Interviewer: The target is a putative ribosomal protein N-acetyltransferase from Bacillales: MQKFAAGNGFEAGIWHRGQLAGVIGIHYIDRVNRKTSIGYWLGESFQGMGLMTKACKACIDYLLVEQGMNRVEIRCAVENQRSRAIPERLGFTNEGTIRDAEWLYDHFVDHVVYGMLAREWKKCE

The starting binder is a nanobody: EVQLLESGGGEVQPGGSLRLSCAASGFLFSSYSMHWYRQAPGKQREWVSTIWWSGNTHYAESVKGRFTISRDNAKNTLYLQMSSLRAEDTAVYYCARLRSGKVMLMVWGQGTLVTVKP

Computed backbone of the complex, before any changes:
């Protein structure tokens, strides 16, 4: 059963050999517009192993194929190249940059928005 | 703003016990999974334990059976009960949560030092 309070959706662990390597979460599910957004974090010692790509793929399969969503969104800070590599590797469309999208601690950050549509995902194998 | 403040660290003999606390503010605590990490000098920060928003718990193999994570949602406080402490448990312990919002990053407290003396 999905938990939805204060914008929190669902969080799942990314496990590697019994250790928590990272976390992937669903920011929200908009059932009226059939769209959702995911985010993730991977610990430094687990980077470069394909773990996050696999986890995101599984999560996106679940959302777009099993749950009938039409669109999955991933937002990254423009300067965070590691985070951006995931949607780029998975074939997401770069839909643009939102300037000063978020006040983070003591400054504004730009967000790049990546989108994937169900019809695009299902065509890729 | 999100704040995480750890406390309860100190010096202890091998085999001893300590209880760490993490006071949280600036967010709806009960809606978030919470984590403990630790960092020994010269080493990378390593995962210790997680309590999910559902209440389920997980532990690193090195601490299973010795550490217990818990939370008090009414007090916005995360706990780590540590027992049977060993020298290798010496580290700065951090509580953490994943930052909600548009981009993801882990939010950390300042840490509390646990020293297990020989």
């Amino acid at each position: 059963m999905q938990k939805f309070a204060a914008g929190n959706g669902f969080e799942a662990g990314i496990w590697h050999r019994g250790q928590l390597a990272g976390v992937i979460g669903i920011h929200y599910i908009d059932r009226v517009n059939r769209k959702t957004s995911i985010g993730y974090w991977l610990g430094e010692s687990f980077q470069g192993m394909g773990l996050m790509t696999k986890a995101c793929k599984a999560c996106i399969d679940y959302l777009l194929v099993e749950q009938g969503m039409n669109r999955v969104e991933i937002r990254c800070a423009v300067e965070n190249q590691r985070s951006r590599a995931i949607p780029e590797r998975l074939g997401f469309t770069n839909e643009g940059t939102i300037r000063d999208a978020e006040w983070l601690y003591d400054h504004f950050v730009d967000h790049v928005v990546y989108g994937m549509l169900a019809r695009e995902w299902k065509k890729c194998e | 703003e999100v704040q995480l403040l750890e406390s309860g660290g100190g010096e202890v003999q091998p085999g001893g016990s300590l209880r760490l606390s993490c006071a949280a503010s600036g967010f709806l605590f009960s809606s978030y999974s919470m984590h403990w990490y630790r960092q020994a000098p010269g080493k990378q920060r390593e995962w210790v334990s997680t309590i999910w928003w559902s209440g389920n718990t997980h532990y690193a193999e090195s601490v299973k059976g010795r550490f217990t994570i818990s939370r008090d949602n009414a007090k916005n406080t995360l706990y780590l009960q540590m027992s049977s402490l060993r020298a290798e448990d010496t580290a700065v312990y951090y509580c953490a949560r994943l930052r909600s919002g548009k981009v993801m990053l882990m939010v950390w407290g300042q840490g509390t030092l646990v020293t297990v003396k020989p």

How does it sit?

Designer: Structures and outcomes here are computed rather than measured, so every statement about binding is a prediction. Numbering runs sequentially along each chain, without an antibody scheme. Binder W47, W52 and H58 cover a patch around target W15 and L20, while binder S33 hydrogen-bonds to target E11. CDR3 lies across strands bearing target H27, W41 and R75, and its R99 forms a salt bridge with target E102.

Interviewer: What do K102E and V103T do together in CDR3?

Designer: Computed binding goes down. Binder K102 lies against target H111 and the like-charged R75, while V103 touches target C76, A77 and H111. The mutant has no reliable pose, so its contacts cannot explain the decline.

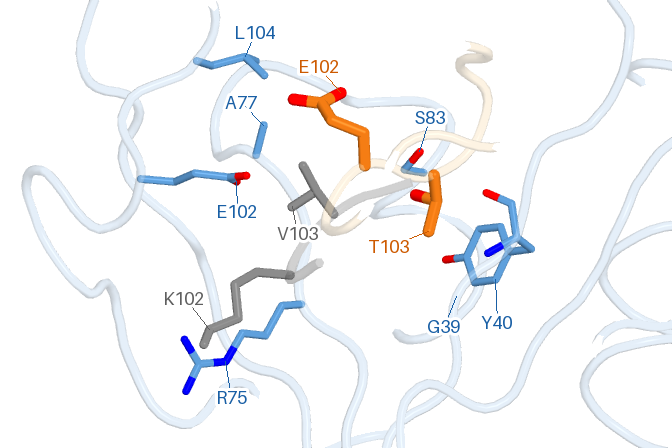
K102E and V103T, overlaid on the earlier pose near target R75 and A77, with old side chains gray, new ones orange and target residues blue. Here and below, any dashes link polar atoms that lie close in one sampled model; the text counts only contacts that most of the models share.

Interviewer: And W53V, in CDR2?

Designer: It is predicted to bind far more tightly and becomes the best design so far. Tryptophan only grazes target K3, F10 and E11, and valine makes no lasting contact. Elsewhere, binder R99 gains a hydrogen bond to the backbone of target W103, while binder W52 and V103 lose some packing. Removing bulk may let the loops settle differently.

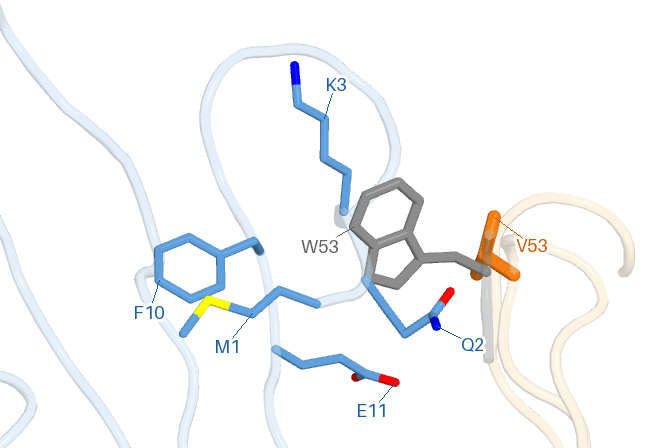
W53V beside target K3, F10 and E11.

Interviewer: What about G101L, in CDR3?

Designer: Computed binding drops steeply. Glycine skims target H27 and E102, whereas leucine rests against target G25, H27 and G39. However, binder K102 and V103 lose their backbone hydrogen bonds to target E102, suggesting that the added side chain displaces the loop.

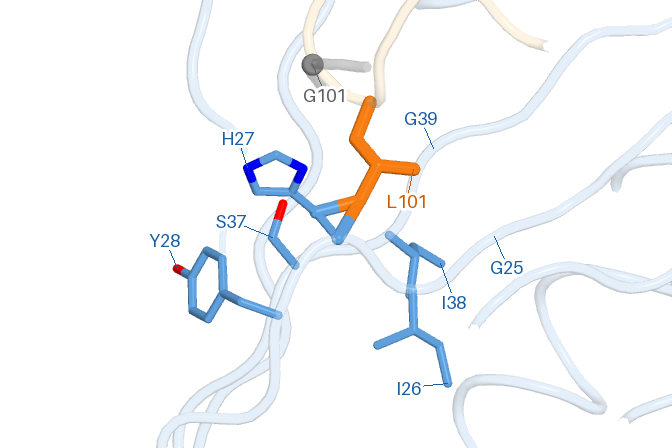
G101L near target G25, H27 and G39, with the old binder overlaid on the new pose.

Interviewer: Suppose G101P comes with M106L?

Designer: That mutant is predicted to bind much more weakly. Binder G101 sits lightly by target H27, and M106 leans on target W41. Proline could strain the backbone and leucine could fit poorly, but without a dependable pose neither can be singled out.

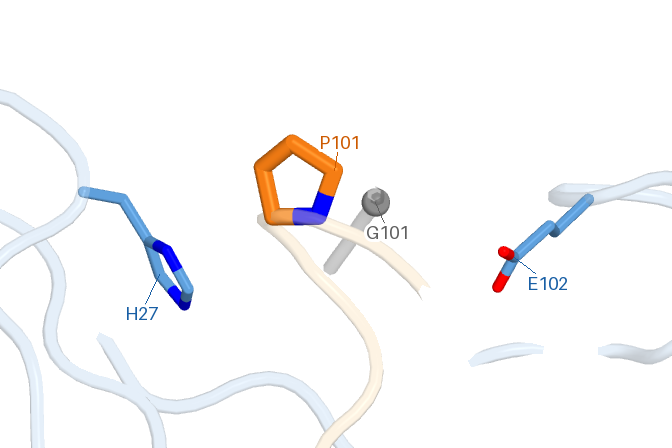
G101P near target H27 and E102.

Interviewer: How does L105R fare, further along CDR3?

Designer: Computed binding goes up, and the mutation is kept alongside V53. Leucine touches target L104 and Y105. Arginine retains the L104 contact and adds a salt bridge to target E102, so it seems to suit a greasy surface bordering an acid. Binder G101 also gains a backbone hydrogen bond to target H27, while binder R99 gives up its contacts with target W103, L104 and Y105.

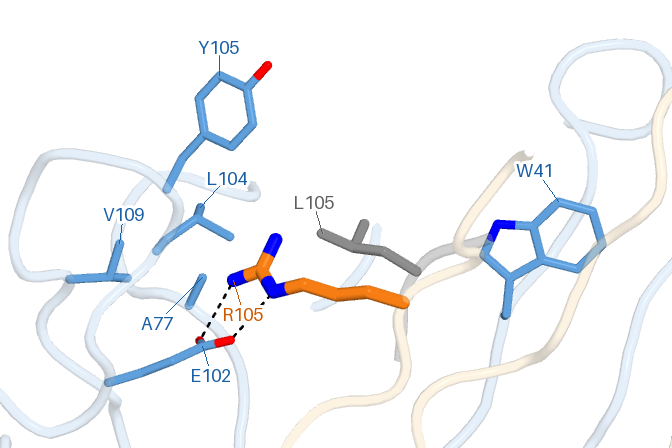
L105R among target E102, L104 and Y105.

Interviewer: What happens with V53Y?

Designer: The prediction is weaker binding. Valine only brushes target A6, while tyrosine lies against target E11 and hydrogen-bonds to the backbone of target G9. Those extra contacts don't explain the result, though both tyrosine and tryptophan trail valine, suggesting that large rings fit poorly here.

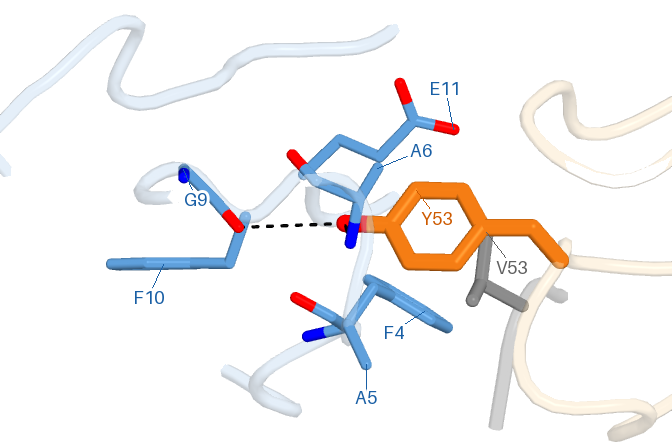
V53Y beside target A6, G9 and E11.

Interviewer: And R99V together with V103I?

Designer: Computed binding falls. Valine at binder position 99 loses the salt bridge to target E102. Isoleucine at 103 keeps the packing against target R75, C76 and H111 and adds A77, but binder M104 loses touch with target H27. Either the missing charge or the added bulk could be responsible.

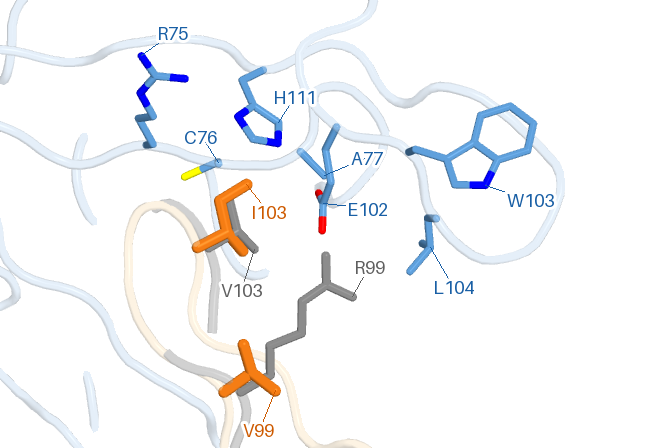
R99V and V103I with target R75, C76, E102 and H111.

Interviewer: What does R99E do alone?

Designer: It is predicted to bind far more weakly. The salt bridge gives way to a negative charge beside target E102, itself negative. Repulsion is the likely cost, on top of any lost attraction.

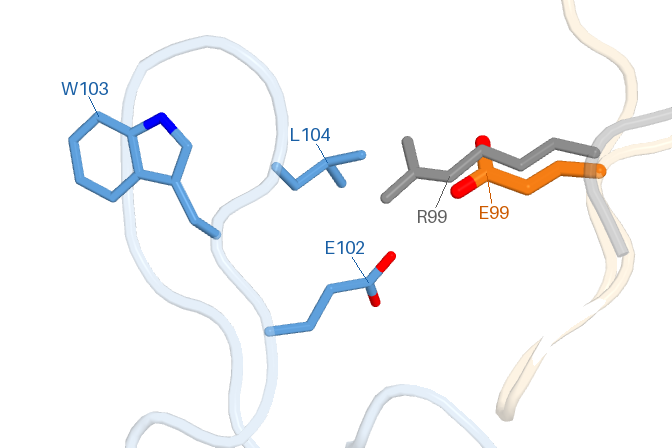
R99E near target E102, W103 and L104.

Interviewer: How about S33H in CDR1 with H58I in CDR2?

Designer: Computed binding goes down sharply. Binder position 33 trades its hydrogen bond with target E11 for one to the backbone of target N8. Isoleucine at 58 still meets target W15, but binder W52 comes away from target G13 and L20. The pair appears to unsettle this patch, though their separate effects are unknown.

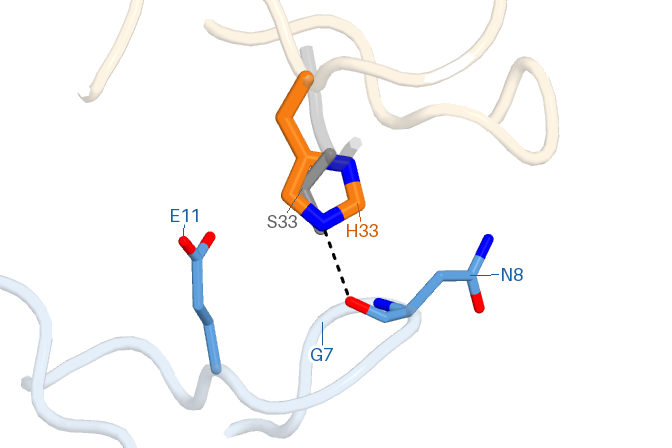
S33H beside target N8 and E11.

Interviewer: What comes of R105Q?

Designer: This mutant is predicted to bind more weakly. Neutral glutamine cannot form the salt bridge with target E102 and only skims target L104 and Y105. Binder R99 regains contacts with target W103 and L104, apparently too little to compensate.

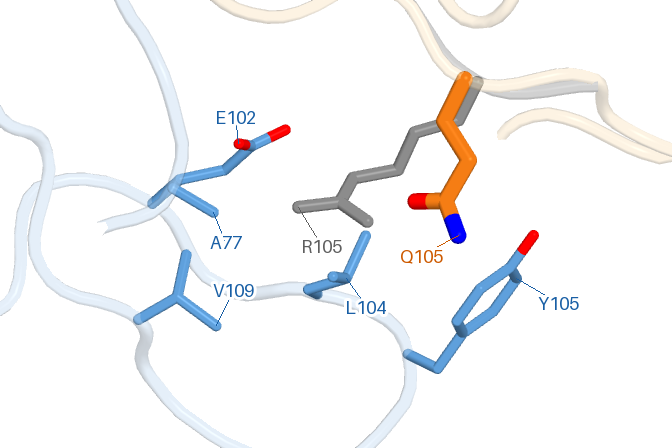
R105Q near target E102, L104 and Y105.

Interviewer: And the pair R99K and R105K?

Designer: Computed binding declines. Both lysines keep the salt bridges to target E102, and binder K105 still rests on target L104, so the contacts offer no clear explanation. Arginine's broad, flat charged group may provide better geometry at one or both positions.

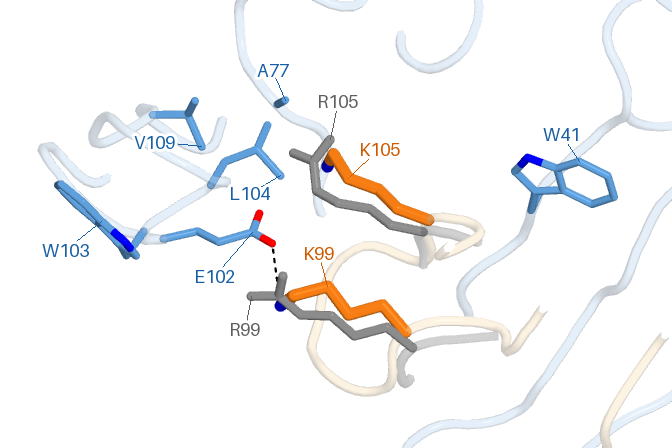
R99K and R105K around target E102 and L104.

Interviewer: What about W52H with H58L, both in CDR2?

Designer: Much weaker binding is predicted. In the best design so far, W52 covers target F4, G13 and L20, and H58 meets target W15. The mutant cannot be placed with confidence. Shrinking one ring and removing the other plausibly costs packing, but that is an inference about the pair.

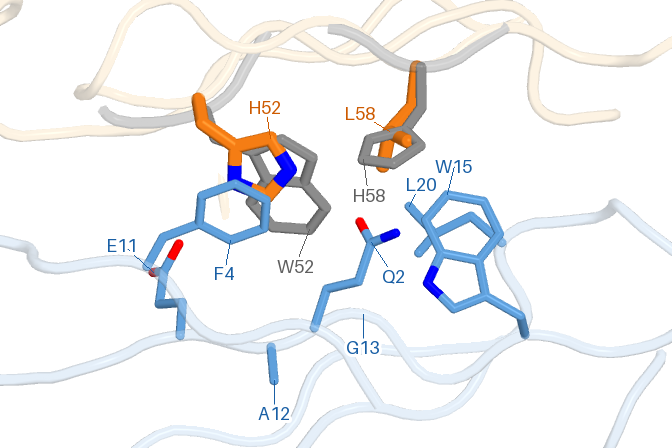
W52H and H58L, overlaid on the earlier pose near target G13, W15 and L20.

Interviewer: How does G101V turn out?

Designer: Computed binding falls a long way. Glycine's backbone hydrogen bond to target H27 disappears, and valine scarcely reaches that residue. Together with the leucine and proline mutants, this suggests that the loop depends on glycine's small size or backbone freedom.

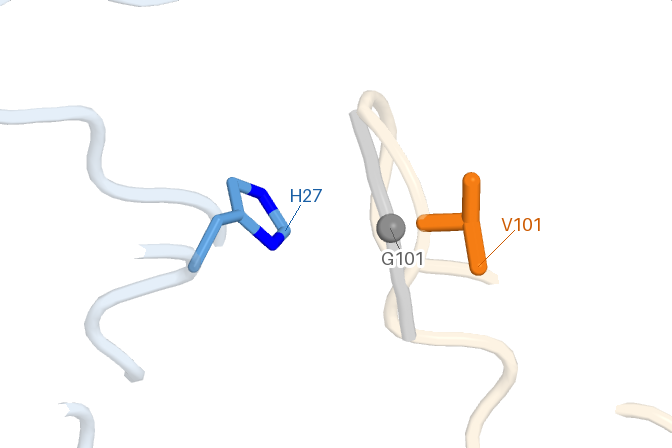
G101V beside target H27.

Interviewer: And M104S with M106H, in CDR3?

Designer: They are predicted to bind far more weakly as a pair. Binder M104 nestles against target G25, H27, G39 and Y40, and M106 against target W41. Flexible, nonpolar methionines can mold to such aromatic surfaces, which the more polar replacements probably do less well. No trustworthy pose is available to confirm it.

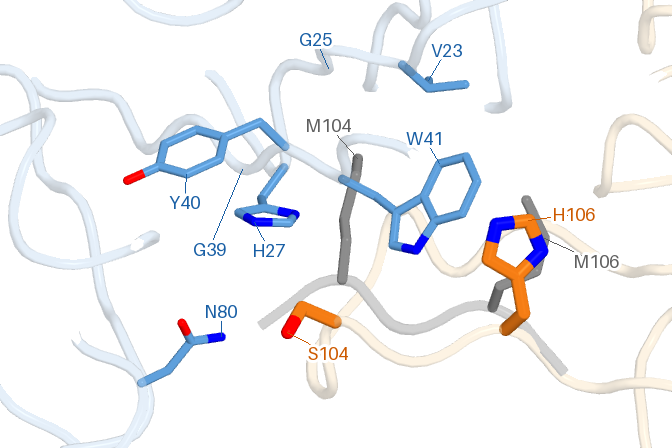
M104S and M106H, overlaid on the earlier pose near target H27, Y40 and W41.

Interviewer: What do R99T and K102P do together?

Designer: Computed binding rises, making this the best design so far. Threonine loses the salt bridge to target E102 and has no stable contact, though binder R105 still pairs with that acid. Proline keeps lysine's backbone hydrogen bond to target H27 and its packing on target R75, without putting a positive charge beside that arginine. Binder G101 loses its own bond to H27. Less repulsion or a stiffer loop may outweigh the losses, but neither mutation appears alone.

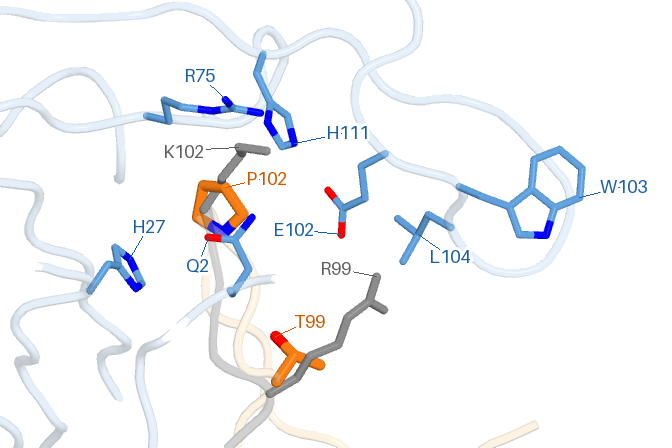
R99T and K102P with target H27, R75 and E102.

Interviewer: Which design comes out best overall?

Designer: The one carrying W53V, R99T, K102P and L105R. It is predicted to bind far more tightly than the start, and its interface is modeled with confidence.

Its sequence is: EVQLLESGGGEVQPGGSLRLSCAASGFLFSSYSMHWYRQAPGKQREWVSTIWVSGNTHYAESVKGRFTISRDNAKNTLYLQMSSLRAEDTAVYYCARLTSGPVMRMVWGQGTLVTVKP

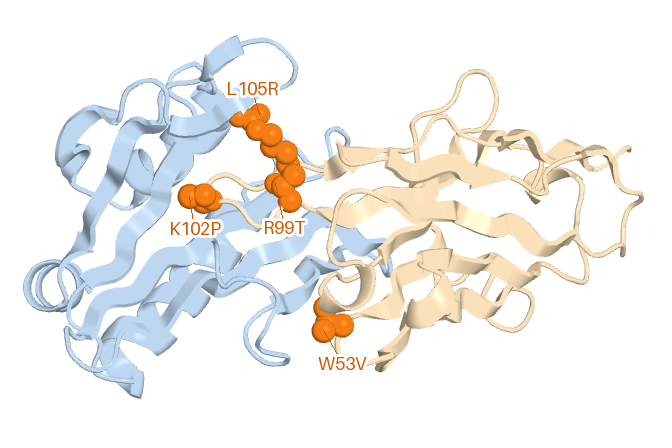
The whole final complex, with the target pale blue, the binder pale orange and side chains that differ from the start as orange spheres.

Interviewer: So what does this target want from a binder?

Designer: The predictions favor aromatic side chains at binder W47, W52 and H58 over the patch around target W15 and L20, with a small serine at binder 33 bonding to target E11. In CDR3, they favor nonpolar L98, M104 and M106 around target Y40 and W41, and V103 against target C76 and H111. That evidence comes from contacts and paired mutations, and for W47 and L98 from contacts alone.

Single mutations speak more directly. They favor a compact valine at binder 53, glycine at 101, and arginine at 105 to reach both target E102 and L104. Threonine at binder 99 and proline at 102 are favored as a pair.

The predictions argue against large rings at binder 53, side chains at 101, an acid at 99 facing target E102, and polar replacements for both methionines together. An added contact is no guarantee of tighter computed binding, especially when neighboring residues lose theirs.